The binder covered a patch of an acylphosphatase from an unclassified Nocardioides where a helix, a strand and their neighboring loops lie side by side.

Target sequence: MSRAVEVKVSGEVQGVSFRWYAAQEAVRLELVGWIRNEPDGSVLGHFEGPTDAVEQMLAWCRDGSPSAHVSALAVRDVPLTDASDFRVDH

The starting binder was a nanobody, numbered here sequentially along its chain: QVQLQESGGGLVQAGGSLRLSCAKSGRFLSLRAMGWFRQAPGKEREFVAAITWSGGSTNYADSVKGRFTILRDKGMNTAYLQMNSLEPEDTAVYYCAANAIFDDYLGPFPFWGQGTQVTVSS

Predicted starting complex, target first:
Amino acid sequence: MSRAVEVKVSGEVQGVSFRWYAAQEAVRLELVGWIRNEPDGSVLGHFEGPTDAVEQMLAWCRDGSPSAHVSALAVRDVPLTDASDFRVDH
Amino acid sequence: QVQLQESGGGLVQAGGSLRLSCAKSGRFLSLRAMGWFRQAPGKEREFVAAITWSGGSTNYADSVKGRFTILRDKGMNTAYLQMNSLEPEDTAVYYCAANAIFDDYLGPFPFWGQGTQVTVSS
């Protein structure tokens, strides 16, 4: 069973390799989608795949990269896209 | 979860050949690239060869150009390293690596196999 989410990660989350570590975790969990830095200092991600893998990814995002300080996650379900890869946007 | 399994290592005489294989397991996520690295005792791990998954573009360390060929089978998610004209200096543990993260440039490979020993005797 598949699920797609968009996640806004707030806190000290830019300049701490968040996107790199998140991409590694997403691919490890065999998720597809994308992640990017937002102008407001947050990180926005789209994670799509099996429901249990998406839930594990969300749990990862609460802690973030080793140097990150995550203060909030805003999660919304979004339509599946049938993407086939995981991309880091700049 | 992504796992990489190497095979094909072993003992071979100088001048001989071996073919290494590396299969990616797990769900079929689009790969970006696969590659081979090696580490001899007491030395740092070094790049050997890589191949991009979509375009099939190859890159080789200078020390192996003309002797080693990297190939891929997209359907089986498998990369191969054909090693010809082997020399004792090629003796090392050979590691498969894979990248499935699409970024502006090819960064460090995040996924690694366990390694397979290649020993070239004189």

The nanobody's CDR3 loop lay against the target's helix at Ala23, Gln24, Val27 and Arg28, and hydrogen-bonded to the strand at Phe86 and Val88. CDR1 reached the target's loop residues Glu30, Ser84 and Asp85. All structures were modeled, and every effect on binding is a prediction drawn from them rather than a measurement.

The first variant, G26R/D104Y, changed binder residues that only grazed the target's Glu30 and His90, respectively. Grafting it onto the starting design was predicted to loosen the grip greatly. No reliable binding pose emerged, and such faint original contacts do not explain why.

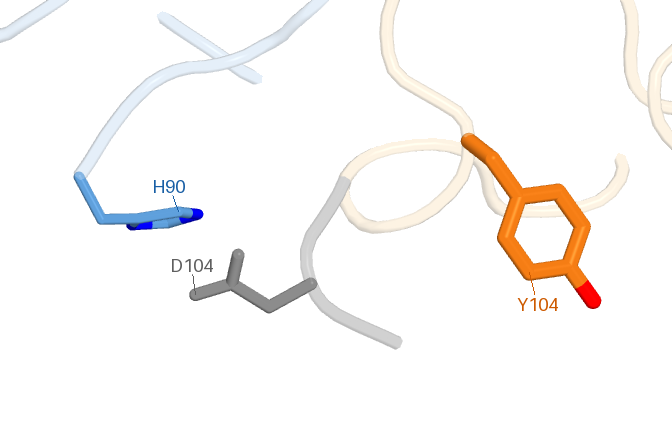
D104Y near the target's His90, overlaid on the earlier pose, with the old side chain gray, the new one orange and target residues blue. Only one of the repeated predictions is pictured each time, with dashes for its possible hydrogen bonds; the discussion ignores those that don't recur across predictions.

L29A/F102M replaced Leu29, which rested on the target's Val27, and Phe102, which lay along its Asp85, Phe86 and Arg87. The predicted effect on binding was a large reduction. The complex could not be modeled confidently; either shortening the leucine or losing the flat ring may have removed needed packing.

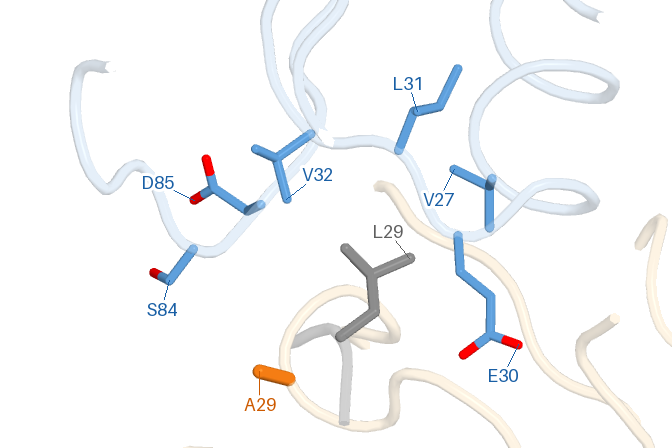
L29A overlaid on the earlier pose, near the target's Val27, Glu30 and Asp85.

In D104Q/P108F, the original residues brushed the target's His90 and Trp20, respectively. The pair likely disfavored complex formation. The pose became uncertain, perhaps because CDR3 lost the restraint of a proline.

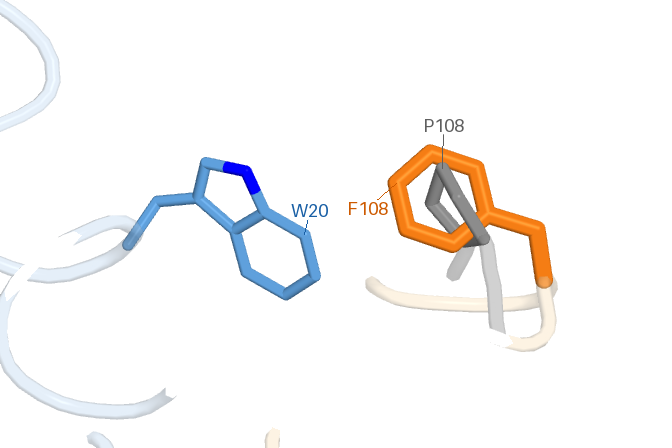
P108F beside the target's Trp20.

F28Y/F102N combined a replacement at Phe28, scarcely in contact with the target's Glu30, with another at the strand-bound Phe102. In summary, the prediction was a major setback. No dependable pose was found, and a small, polar asparagine would plausibly cover the strand poorly.

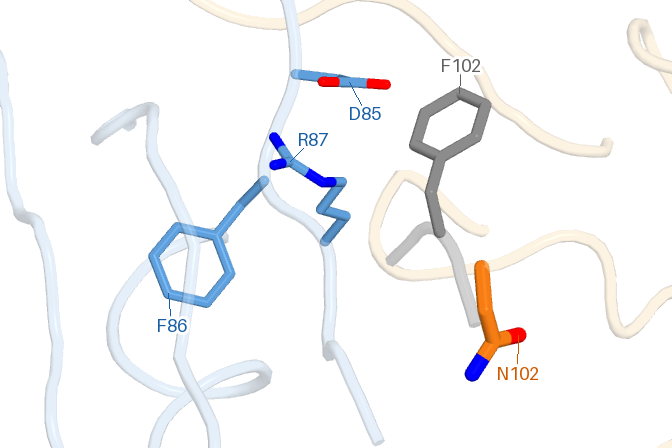
F102N with the target's Asp85, Phe86 and Arg87.

F102Y added only a hydroxyl to that ring, at a residue whose backbone bonded to the target's Phe86 and Val88. After this replacement, the predicted affinity was lower. With no trustworthy pose, the contacts offered no explanation, and the starting design remained the current lead.

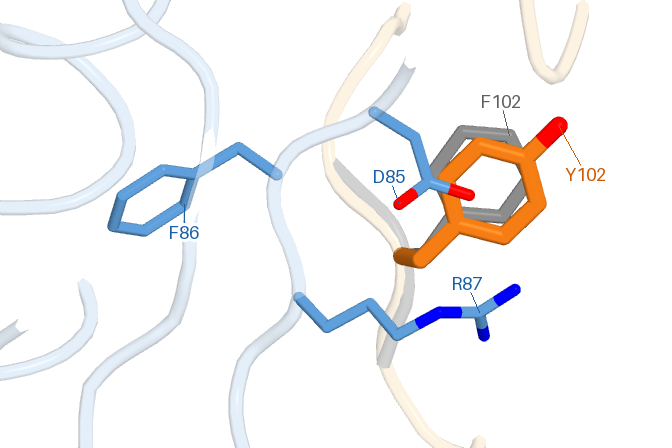
F102Y with the target's Asp85, Phe86 and Arg87.

Ile101, replaced in I101P, sat against the target's Ala23, Gln24 and Val27. Introducing proline was predicted to weaken the hold severely. The model settled on no clear pose; proline probably sacrificed helix packing and may have distorted the adjoining strand-binding backbone.

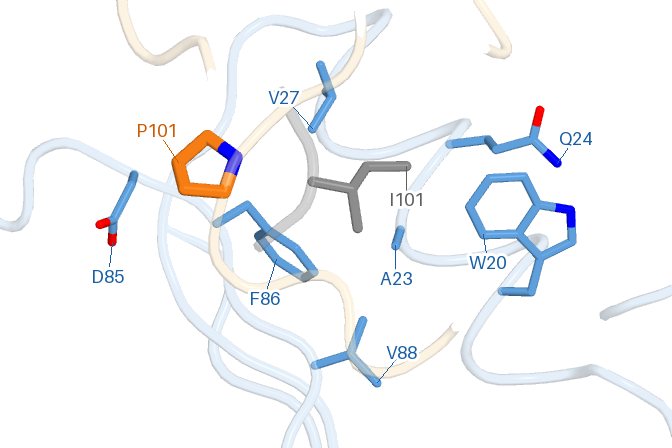
I101P overlaid on the earlier pose, near the target's Ala23, Gln24 and Val27.

P108V/F111Y altered Pro108, at the fringe of the target's Trp20, and Phe111, which covered its Val27 and Arg28. Judged against the current lead, computed binding fell sharply. No convincing pose remained to show which replacement was responsible.

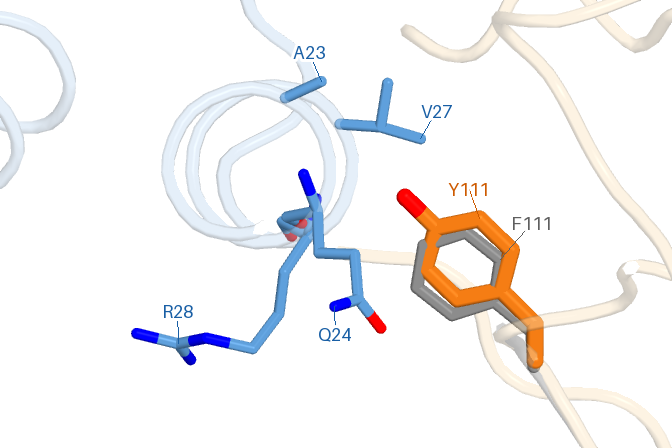
F111Y overlaid on the earlier pose, near the target's Gln24, Val27 and Arg28.

L29P returned to the leucine resting on the target's Val27. It likely favored complex formation strongly, and it became the current lead. Pro29 kept that contact and added the target's Glu30 and Asp85, while Phe111 gained Gln24 and Ile101 left Val27. Proline restricts backbone rotation, so it may have held CDR1 in a shape suited to this surface.

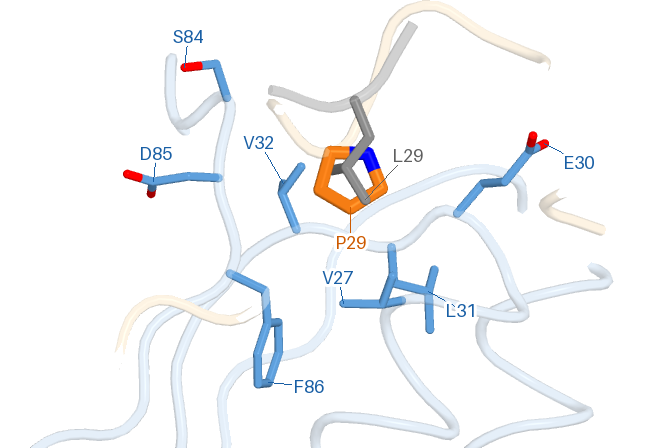
L29P among the target's Val27, Glu30 and Asp85.

F28N/S30A changed Phe28, now lying on the target's Val32 and Ser84, and Ser30, hydrogen-bonded to Ser84. The computed result was a severe setback. The pose was unresolved, possibly through loss of the aromatic ring, the serine hydroxyl or both.

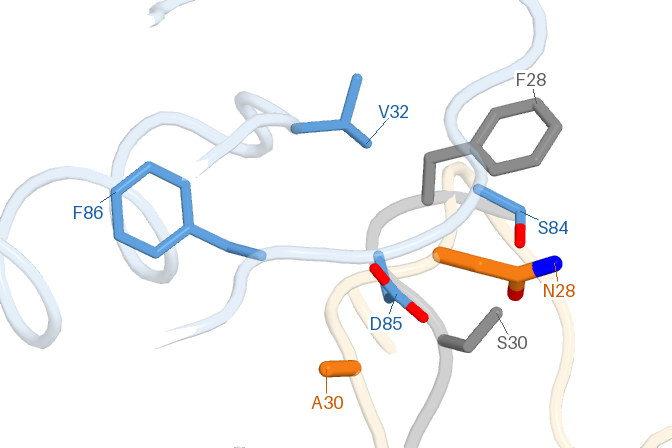
F28N/S30A near the target's Val32, Ser84 and Asp85.

F111D put a carboxylate in place of the ring spanning the target's Gln24, Val27 and Arg28. Afterward, the expected affinity was far lower. No credible pose was obtained. Although aspartate can pair with arginine, this site probably needed a broad nonpolar face.

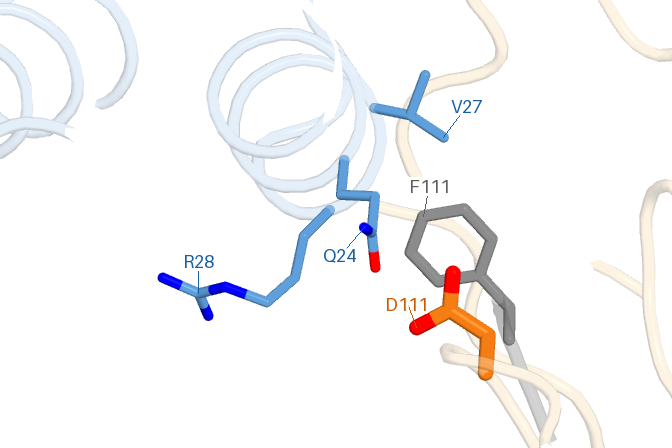
F111D overlaid on the earlier pose, near the target's Gln24, Val27 and Arg28.

P29Y/I101M replaced the proline touching the target's Val27, Glu30 and Asp85, and the isoleucine on its Ala23 and Gln24. Grafting the pair onto the current lead greatly loosened the modeled grip. The binder could not be placed reliably, perhaps because both loops lost conformational restraint.

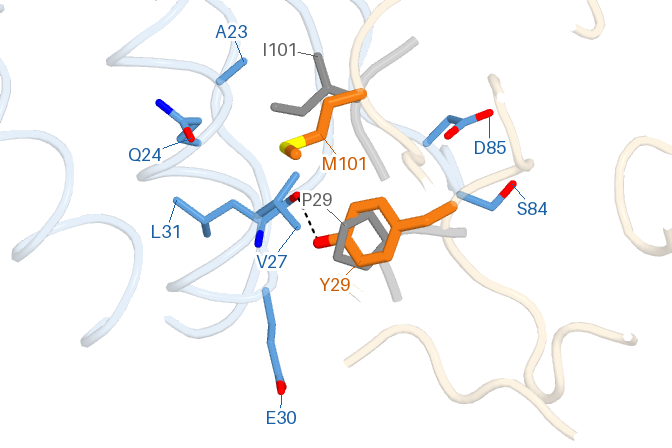
P29Y/I101M near the target's Ala23, Gln24, Val27, Glu30 and Asp85.

F28Y/Y105K changed the ring on the target's Val32 and Ser84, together with Tyr105, which had no persistent target contact. The predicted effect was an improvement, and both replacements were carried forward. Tyr28 kept the same partners and Lys105 made no lasting contact, so the contacts neither explain the gain nor assign it to one replacement.

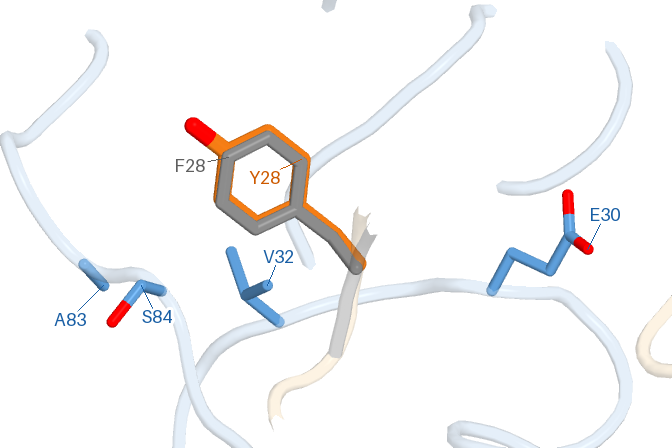
F28Y beside the target's Val32 and Ser84.

F111Y, now on its own, added a hydroxyl to the ring over the target's Gln24, Val27 and Arg28. It likely disfavored complex formation strongly. Tyr111 hydrogen-bonded to the backbone of Gln24 and stayed on Val27, but both it and the binder's Val2 lost Arg28. Accommodating the hydroxyl apparently cost more than the new bond returned.

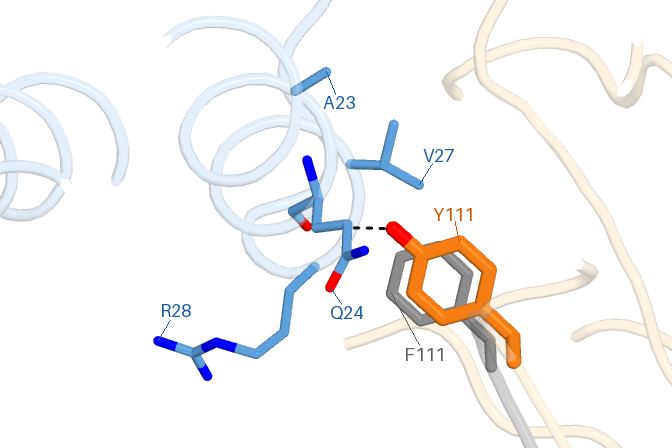
F111Y against the target's Gln24, Val27 and Arg28.

P29L restored leucine where proline met the target's Val27, Glu30 and Asp85. The prediction amounted to a large setback. Leu29 no longer touched Glu30, the binder's Ser25 lost its hydrogen bond to that glutamate, and Tyr28 left the target's Ser84. These losses suggest that proline had been positioning its neighbors.

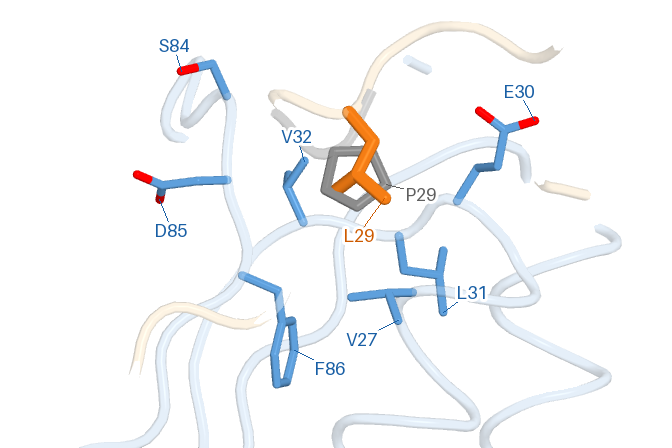
P29L among the target's Val27, Glu30 and Asp85.

G26S/D104E replaced Gly26, at the edge of the target's Glu30, and Asp104, which now leaned on its His90. The predicted affinity stayed about the same, and the current lead was retained. Glu104 kept His90, and Ser26 hydrogen-bonded to Glu30. However, the binder's Ser25 lost its bond to Glu30, Ser30 lost one to Ser84 and Tyr28 left Val32, so gains and losses probably canceled.

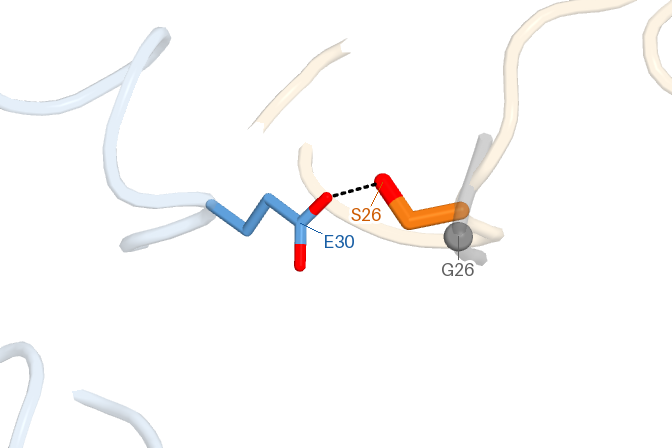
G26S beside the target's Glu30.

S30G/F111Y altered the serine that bonded to the target's Ser84 and touched Asp85, along with the phenylalanine on its helix. Adding the pair was predicted to loosen the grip markedly, and no firm pose resulted. F111Y alone had fared similarly, so glycine's share could not be judged.

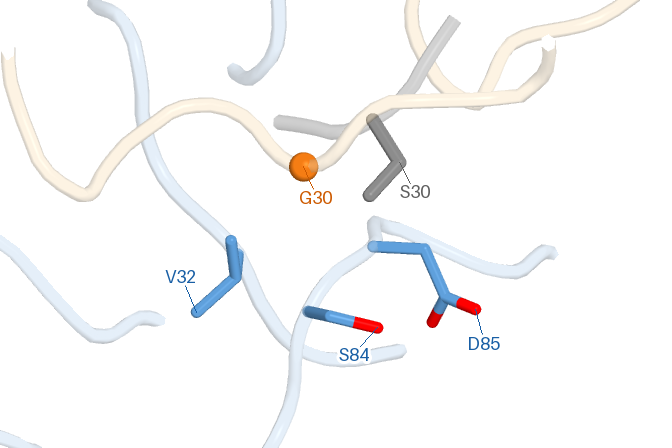
S30G near the target's Val32, Ser84 and Asp85.

F102Y/P110I changed the ring along the target's Asp85, Phe86 and Arg87, and the proline on its Gln24. Against the current lead, computed binding improved, and both replacements were kept. Tyr102 preserved the backbone bonds to the strand but stopped packing against Phe86. Ile110 touched Gln24 and reached Trp20, Pro108 also settled on Trp20, and Ile101 regained Val27, although a few contacts elsewhere lapsed. Fuller nonpolar coverage of the helix is a plausible cause. F102Y alone had been unfavorable, but in a different background, and P110I was never tested separately.

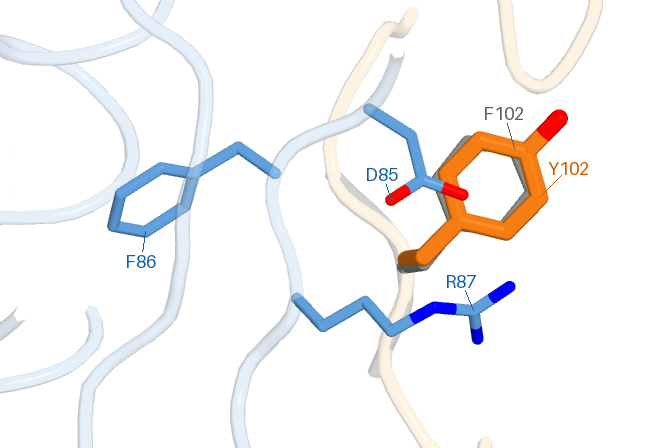
F102Y with the target's Asp85, Phe86 and Arg87.

P29L was then applied to this new lead, whose proline still touched the target's Val27, Glu30 and Asp85. It likely disfavored complex formation by a wide margin. Leu29 again lost Glu30, Tyr28 came away from the target's Val32 and Ser84, and Ser30 lost a hydrogen bond to Ser84. A new salt bridge from the binder's Lys24 to Glu30 apparently could not offset the disturbance of CDR1.

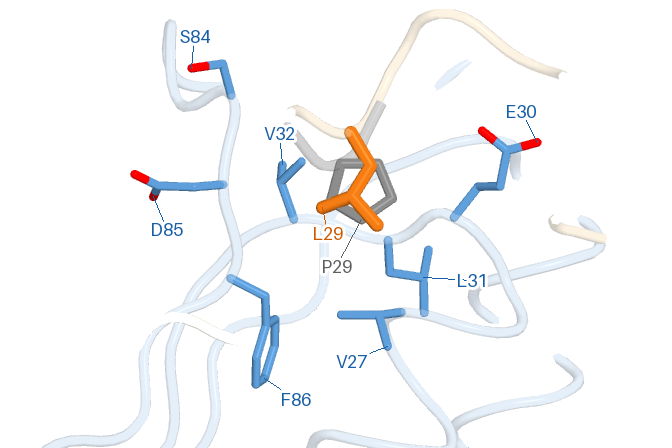
P29L among the target's Val27, Glu30, Val32, Ser84 and Asp85.

The best design overall carried F28Y/L29P/F102Y/Y105K/P110I. It was predicted to bind far better than the starting nanobody, with a confidently modeled interface.

Final sequence: QVQLQESGGGLVQAGGSLRLSCAKSGRYPSLRAMGWFRQAPGKEREFVAAITWSGGSTNYADSVKGRFTILRDKGMNTAYLQMNSLEPEDTAVYYCAANAIYDDKLGPFIFWGQGTQVTVSS

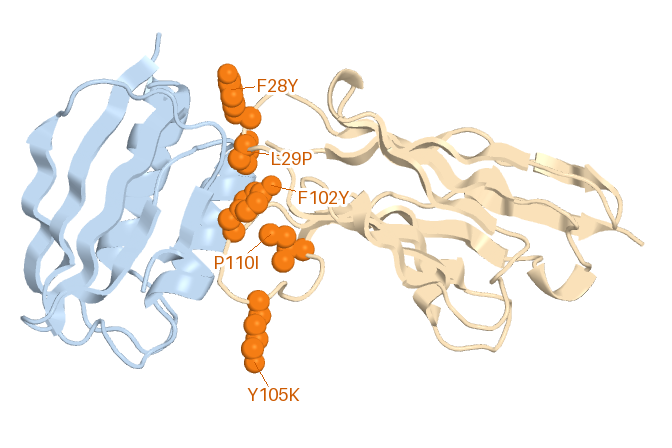
The whole final complex, with the target pale blue, the binder pale orange and side chains that differ from the start as orange spheres.

The predictions favored nonpolar coverage of the target's helix from Trp20 to Arg28, supplied by the binder's Ile101, Pro108, Ile110 and Phe111. Along the strand, they favored an aromatic residue at binder position 102, its backbone bonded to the target's Phe86 and Val88, with Asp103 reaching His90 alongside. In CDR1 the clearest preference was for proline at position 29, flanked by an aromatic ring on the target's Val32 and a serine bonded to its Ser84, though those neighbors were varied only in combinations.

The replacements to avoid, by the same predictions, were a hydroxyl or a negative charge at binder position 111, proline at 101 and a return to leucine at 29. Nonaromatic residues at 102 appeared only in unfavorable pairs. A new hydrogen bond or salt bridge brought no predicted gain when existing packing was lost along with it.